# A nanobody against a GFA family protein

The target is a GFA family protein from *Sapientia aquatica*, possibly a single domain of it.

Target sequence: MSAPTAMTPANLLRGGCYCGAVRYQTDGVASHITNCHCTICRRTTGAPFVGWFSVPVERFVFTQGVPTFYHSTPDGRRSFCSTCGTQITFNHGNDPELIDITICSLDDPEHFAPESHIHVSTKLKWVHLHDDQPSYLNAREDG

Starting nanobody, numbered sequentially rather than by an antibody scheme: DVQLQASGGGSVQAGGSLRLSCVASQNISGFHFMGWYRQVPGSQRERVALIVFGFTSYAGSVEGRFTISRDNAKNSIYLQMNNLKPEDSAVYYCRAILLGDYWGQGTQVTVSS

Predicted structure:
């Protein structure tokens, strides 16, 4: 058993999978807080879209358990809990310094509200967006 | 708990080569973040090269000259440093992150002109 959590900054966040087998924490500055409508996100989660946020990879650590990794594309790596299926992280080879984390795997998923929609070219038509957030057909210029 | 032991530093003339090694005290096949950092006295540690989920990344100042690699069978991470410059002189530290954030003790690299 480890000592109490070592990170206590005001931006310390914790999360994990549904069953508790995989846990993580981060004190990284978040960016790219977005809803992704791409077909891979939809099929890997079974959800119509997935909320994500990014932190610097060196500010992210798994604190309990080791997730399973899936190579969804030649340049994409996704992690999930093999016991309960919760999708946790995504890494892209074109931006290896950042790690994307599912908002809904946070202990407090209300901490981040998405600020945009990406990959709306594959948004399901029965999903009706009523926010004022910008929408991008594909990825944003800055990711 | 994981211990990392860095070695392979030394003195070399500019244009030379060195290979740094970092040996872990346990199996590294599950580690998805590994890297090399360097530090000169009075400065913050700076990133040199990373392997993150199988993707490599390099600081601009070393790109094309340095190569990071891993050998899971030897529980080792390497940094091949070619065409060394005096500005590459520093203490080099290996780092690994999985169920904790682990640092090696460092190995000195000195490049003379």
């Amino acid at each position: 058993m480890s000592a109490p959590t070592a990170m206590t900054p005001a931006n310390l966040l914790r999360g994990g999978c549904y069953c508790g087998a995989v846990r993580y924490q981060t004190d990284g500055v978040a960016s790219h807080i977005t809803n992704c409508h791409c077909t891979i996100c939809r099929r890997t989660t079974g959800a119509p879209f997935v909320g994500w946020f990014s932190v610097p990879v060196e500010r992210f650590v798994f604190t309990q358990g080791v997730p399973t990794f899936y190579h969804s594309t030649p340049d994409g790596r996704r992690s999930f809990c093999s016991t309960c299926g919760t999708q946790i992280t995504f890494n892209h080879g074109n931006d290896p310094e950042l790690i994307d984390i599912t908002i809904c795997s946070l202990d407090d998923p209300e901490h981040f509200a998405p600020e945009s929609h990406i990959h709306v070219s594959t948004k399901l038509k029965w999903v009706h967006l009523h926010d004022d957030q910008p929408s991008y057909l594909n990825a944003r210029e800055d990711g | 708990d994981v211990q990392l032991q860095a070695s392979g530093g030394g003195s070399v003339q500019a244009g030379g080569s060195l290979r740094l090694s970092c040996v872990a005290s346990q199996n590294i096949s599950g580690f998805h973040f590994m890297g090399w950092y360097r530090q000169v006295p009075g400065s913050q540690r700076e990133r040199v090269a990373l392997i993150v989920f199988g993707f490599t990344s390099y600081a601009g100042s070393v790109e094309g000259r340095f190569t990071i690699s891993r050998d899971n069978a030897k529980n080792s991470i390497y940094l091949q440093m070619n065409n060394l410059k005096p500005e590459d002189s520093a203490v080099y530290y290996c780092r690994a992150i999985l169920l904790g954030d682990y640092w090696g003790q460092g190995t000195q690299v000195t490049v003379s002109s």

All structures and binding effects here are computed predictions, not laboratory measurements.

## CDR2 and CDR3

Q: What happens when the nanobody takes F55N in CDR2 and R95K in CDR3?

A: Predicted affinity decreases sharply, so the starting sequence remains the working design. There, Phe55 lies against the target's Asp75, Arg77, Asn91, His92 and Gly93, while Arg95 forms a salt bridge with target Glu58 and a hydrogen bond to its backbone. Asparagine offers less surface and lysine fewer hydrogen-bond donors, but the variant has no reliable pose, and either substitution could be responsible.

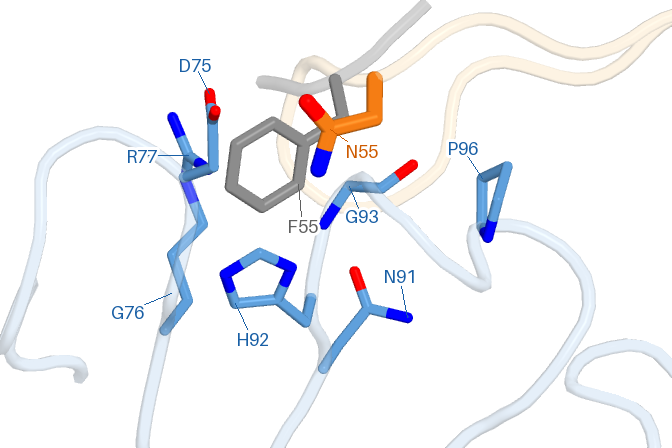
F55N near target Asp75, Arg77, Asn91 and His92, with the old side chain gray, the new one orange and target residues blue. Only one of the repeated predictions is pictured each time, with dashes for its possible hydrogen bonds; the discussion ignores those that don't recur across predictions.

Q: How does L98W in CDR3 fare?

A: Predicted binding is essentially unchanged, and Leu98 stays. Both leucine and tryptophan rest on Val66 in a target loop, and the nanobody's Ile97 picks up a contact with target Glu58. The larger ring finds no additional partner, which may be why it adds nothing.

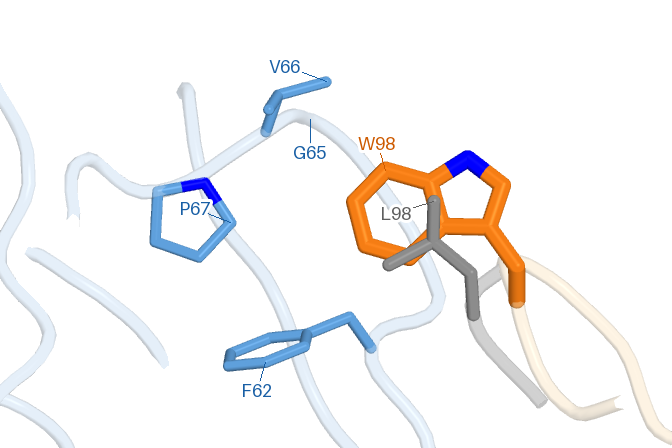
L98W beside target Phe62, Gly65, Val66 and Pro67.

Q: What about V52I in CDR2 with L99G in CDR3?

A: The pair is predicted to impair binding and is dropped. Ile52 keeps valine's contact with target Val57 and adds Pro96. Glycine gives up leucine's contacts with target Gln64 and Gly65, only grazing Gln25 and Val61, and framework Tyr37 loses its hydrogen bond to target Glu58. Removing the side chain at 99 is a plausible cost, though the effects cannot be separated.

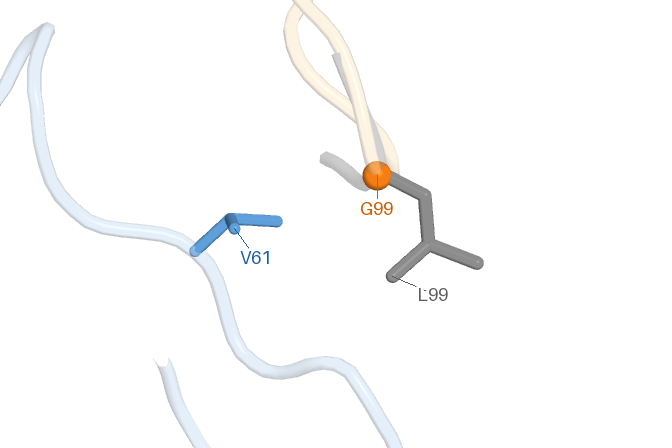
L99G near target Val61, with the old binder laid onto the new pose.

## Around the target's Val57 and Glu58

Q: What does F33L in CDR1 do?

A: It ranks about level in silico, so Phe33 is retained. Leucine touches the same target loop residues, Val57 and Glu58. In this arrangement, a smaller hydrophobic side chain seems able to do the ring's job.

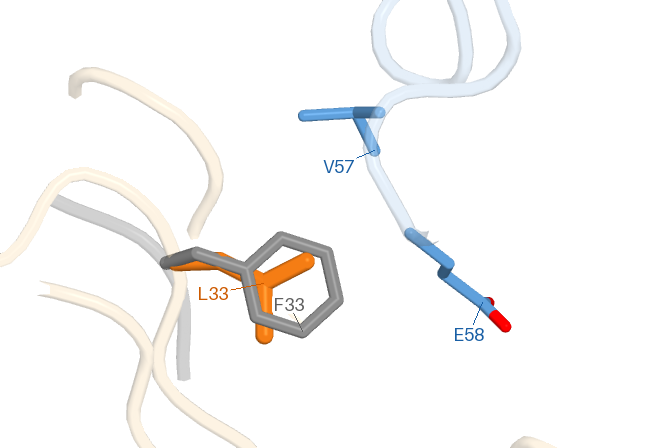
F33L next to target Val57 and Glu58.

Q: And two CDR3 substitutions together, R95F and L99N?

A: This variant underperforms badly in silico and is discarded. Phenylalanine cannot make Arg95's polar bonds with target Glu58, and asparagine puts a polar amide where leucine meets target Gln64 and Gly65. Either might matter, but the model cannot place the variant with confidence, leaving the cause open.

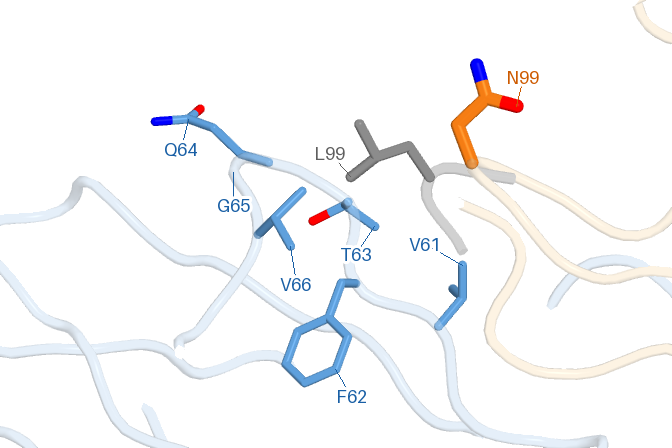
L99N beside the target stretch from Val61 to Val66.

Q: What follows from R95H alone?

A: Predicted affinity increases greatly, and this becomes the working design. His95 simply rests against target Glu58, without arginine's salt bridge or hydrogen bond. The nanobody's Phe33 leaves Glu58 and gains Phe69, Asn91 and Ile99 on the target's strands. Meanwhile, framework Arg47 loses its salt bridge to target Glu97, and Val52 loses touch with target Val57.

The gain may come from the shorter histidine letting Phe33 settle into a more hydrophobic site. Here, giving up salt bridges is compatible with much better predicted binding.

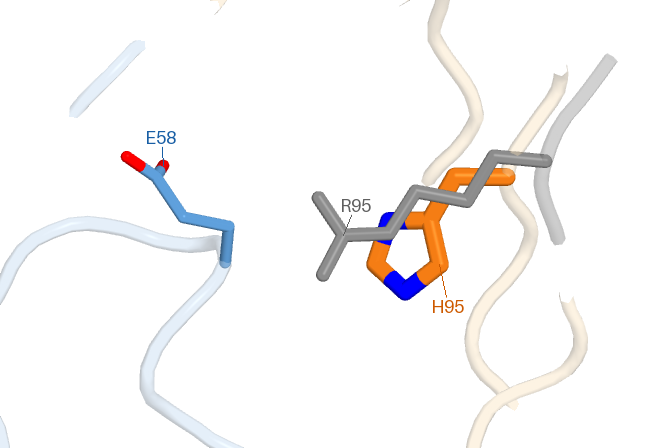
R95H beside target Glu58.

## CDR1 and CDR2

Q: Does G30N in CDR1 make a difference?

A: Predicted affinity holds steady, and Gly30 stays. Neither glycine nor asparagine makes a lasting contact with the target, so the added amide apparently has nothing to engage.

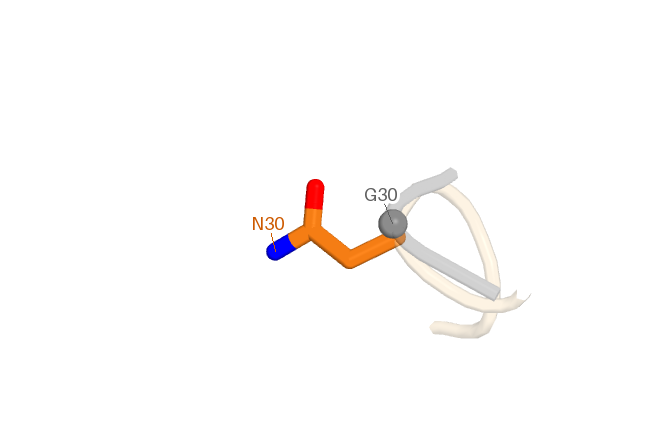
G30N, with no target residue close enough to be drawn.

Q: How does the design respond to V52L in CDR2?

A: The substitution is predicted to diminish binding severely and is rejected. In the working design, Val52 sits against target Pro96. Leucine is just as hydrophobic but longer, and it branches farther from the backbone, so shape may be the problem. With no dependable pose for the variant, that remains an inference.

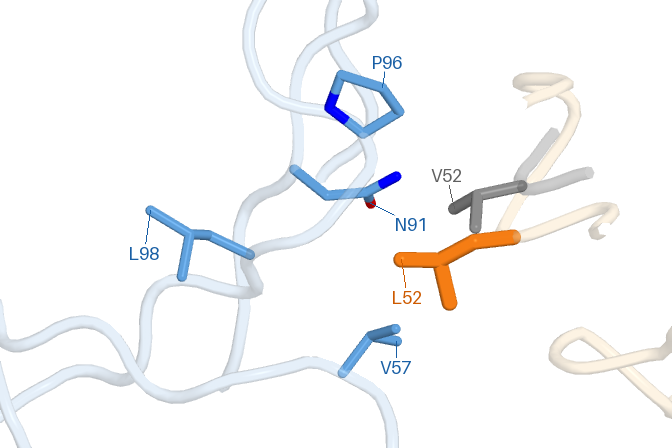
V52L among target Val57, Asn91, Pro96 and Leu98.

Q: What is the effect of F33I in CDR1?

A: It ranks lower in silico, so phenylalanine stays. Phe33 now spans the target's Val57, Phe69, Asn91 and Ile99, whereas isoleucine keeps only Val57. A shorter side chain probably cannot reach the strand residues, a demand that did not arise when leucine was tried alongside Arg95.

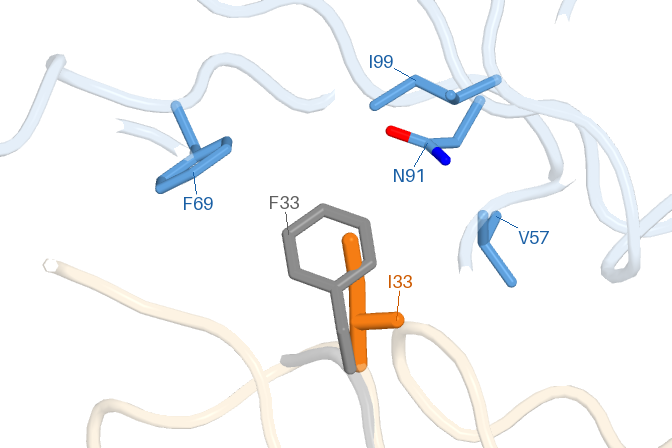
F33I with target Val57, Phe69, Asn91 and Ile99.

Q: What about F53L in CDR2?

A: Predicted affinity decreases steeply, and the variant is set aside. Phe53 contacts the target's Phe69, Arg77 and Asn91. A flat aromatic ring suits such neighbors, since it can lie against another ring, a guanidinium group or an amide. Leucine may match them poorly, although its pose is too uncertain to show how.

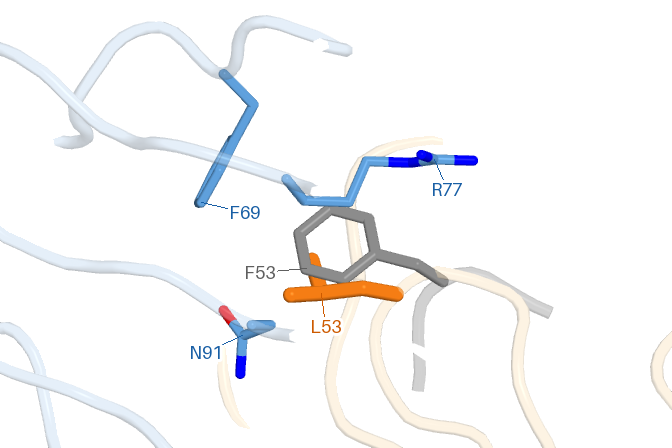
F53L near target Phe69, Arg77 and Asn91, with the variant laid onto the earlier design's pose.

## Nanobody positions 55 and 99

Q: What do F55W in CDR2 and L99V in CDR3 do together?

A: They are predicted to improve binding, and both enter the working design. Trp55 keeps phenylalanine's current contacts with target Asp75, Arg77, Gly93 and Pro96 and extends to Gly76, Asn91 and His92. Val99 still touches target Thr63 but trades Gln64 for Gly65. Elsewhere, Phe33 loses target Val57. Broader ring coverage or a better fit for valine could explain the gain, and this variant alone cannot distinguish them.

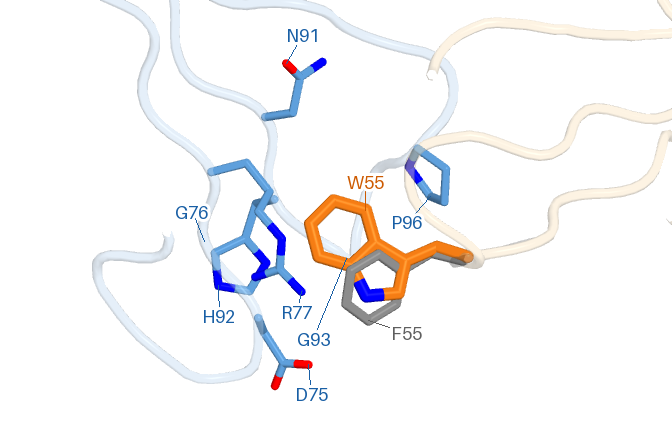
F55W against target Asp75, Gly76, Arg77, Asn91, His92, Gly93 and Pro96.

Q: What happens with the reversal W55F, leaving Val99 in place?

A: The two designs perform comparably in silico, and Trp55 is kept. Phenylalanine retains target Asp75, Arg77, Gly93 and Pro96 while releasing Gly76, Asn91 and His92. Tryptophan's extra coverage therefore seems to count for little. This points to Val99 as the likelier source of the preceding gain, though its contacts offer no clear reason.

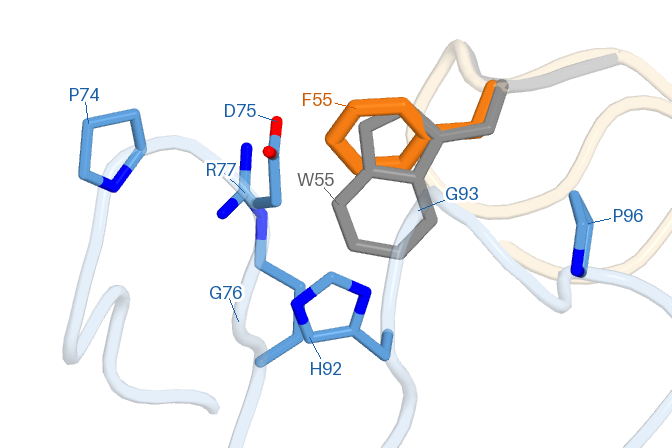
W55F near target Asp75, Arg77, His92, Gly93 and Pro96.

## CDR1 and CDR3

Q: How does F33A in CDR1 combine with L98W in CDR3?

A: The combination is predicted to impair binding and is not adopted. Alanine loses Phe33's contacts with target Phe69, Asn91 and Ile99 and only brushes Val57. Trp98 leaves target Val66 for glancing contact with Val61 and Phe62, and the nanobody's Val99 loses target Gly65. Since L98W alone was neutral earlier, the missing ring at 33 is the stronger suspect, though it is not isolated here.

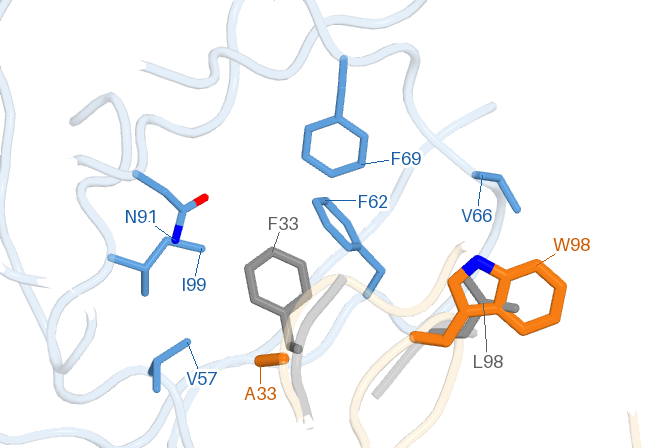
F33A and L98W with target Val57, Phe62, Val66, Phe69, Asn91 and Ile99.

Q: Does D101E in CDR3 matter?

A: Predicted binding hardly moves, so Asp101 remains. Aspartate only skims target Val61, and the longer glutamate skims both Val61 and Glu58. The charge is conserved and the contacts are marginal, consistent with a position at the rim of the interface.

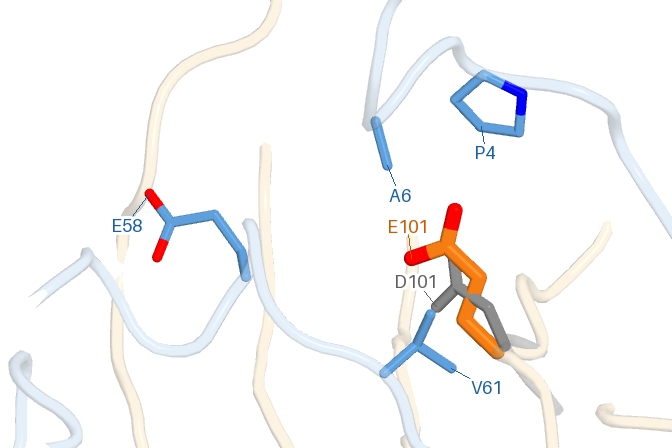
D101E near target Pro4, Ala6, Glu58 and Val61.

Q: What comes of pairing G30N with L98W?

A: There is no appreciable change in predicted affinity, and neither is carried forward. Asn30, like glycine, has no steady target partner, while Trp98 takes over leucine's contact with target Val66. Each was neutral alone, and combining them reveals no added benefit.

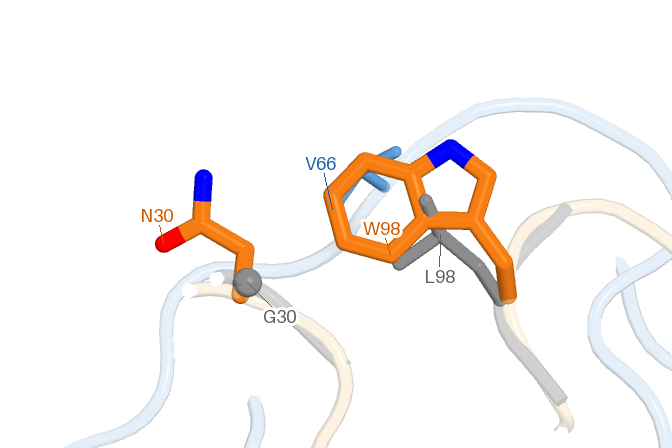
G30N and L98W, with target Val66 drawn.

## Nanobody positions 95 and 33

Q: What does the reversal H95R do in the current working design?

A: It ranks about the same in silico, and His95 stays. Arginine restores the salt bridge and backbone hydrogen bond to target Glu58, and Arg47 regains its salt bridge to target Glu97. Phe33 returns to target Val57 and Glu58, losing Phe69 and Asn91, while the nanobody's His32 also loses Phe69.

Polar bonds and ring packing appear to trade evenly now. Histidine's large earlier advantage thus seems to depend on the surrounding sequence, which has since acquired Trp55 and Val99. The contacts do not explain why.

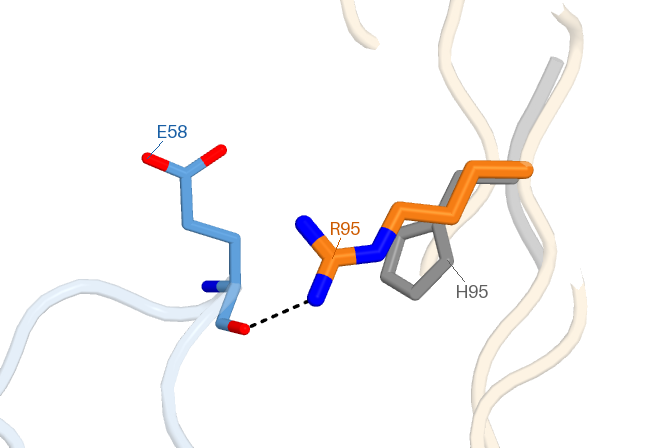
H95R next to target Glu58.

Q: How does F33L fare alongside His95, Trp55 and Val99?

A: This time it is predicted to diminish binding, so Phe33 is retained. Leucine touches only target Val57, abandoning Phe69, Asn91 and Ile99. The nanobody's Leu50, Ile97 and Leu98 also lose their respective contacts with target Val57, Val61 and Val66. The same substitution was neutral in the starting design, suggesting that the ring matters once it occupies the site by Phe69.

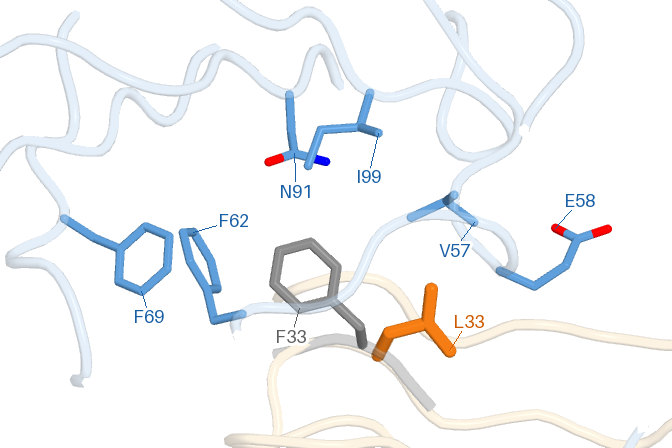
F33L with target Val57, Glu58, Phe62, Phe69, Asn91 and Ile99.

## The whole interface

The best design carries F55W, R95H and L99V. It ranks far higher than the starting nanobody in silico, and its interface is modelled with confidence.

Final sequence: DVQLQASGGGSVQAGGSLRLSCVASQNISGFHFMGWYRQVPGSQRERVALIVFGWTSYAGSVEGRFTISRDNAKNSIYLQMNNLKPEDSAVYYCHAILVGDYWGQGTQVTVSS

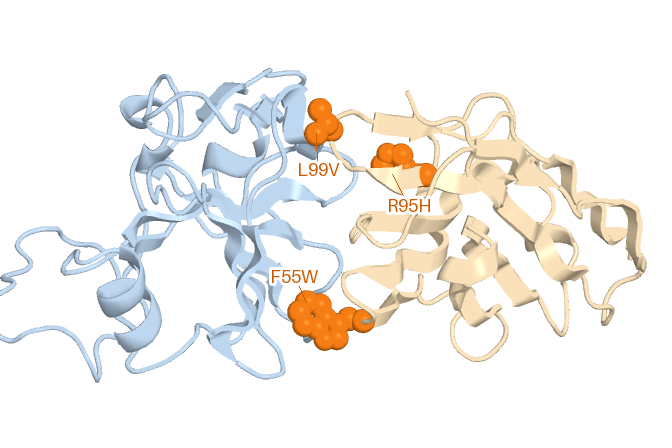
The final complex, with the target pale blue, the binder pale orange and side chains that differ from the start shown as orange spheres.

## What this target wants from a binder

The predictions favor aromatic rings over the target's strand residues. Nanobody Phe33 covers Phe69, Asn91 and Ile99, and Phe53 covers Phe69, Arg77 and Asn91. At position 55, either phenylalanine or tryptophan suits the surface formed by target Asp75, Arg77, Gly93 and Pro96. Between these rings, a compact Val52 is favored against target Pro96.

Opposite target Glu58, histidine is the best-supported choice at position 95, although arginine matches it once Trp55 and Val99 are present. In the final model, framework Arg47 supplies a salt bridge to Glu58, and the nanobody's Ser57 hydrogen-bonds to target Glu97. Along the target's Val61 to Val66 stretch, CDR3 contributes hydrophobic Ile97, Leu98 and Val99, plus a backbone hydrogen bond from Gly100 to target Phe62. Tryptophan at 98, asparagine at 30 and glutamate at 101 offer no predicted gain.

The predictions argue against leucine at 52 or 53, and against shrinking Phe33 when it sits by target Phe69. Asparagine at 55, lysine or phenylalanine at 95, and glycine or asparagine at 99 also call for caution, although each appears only in a double substitution and its individual cost is unknown.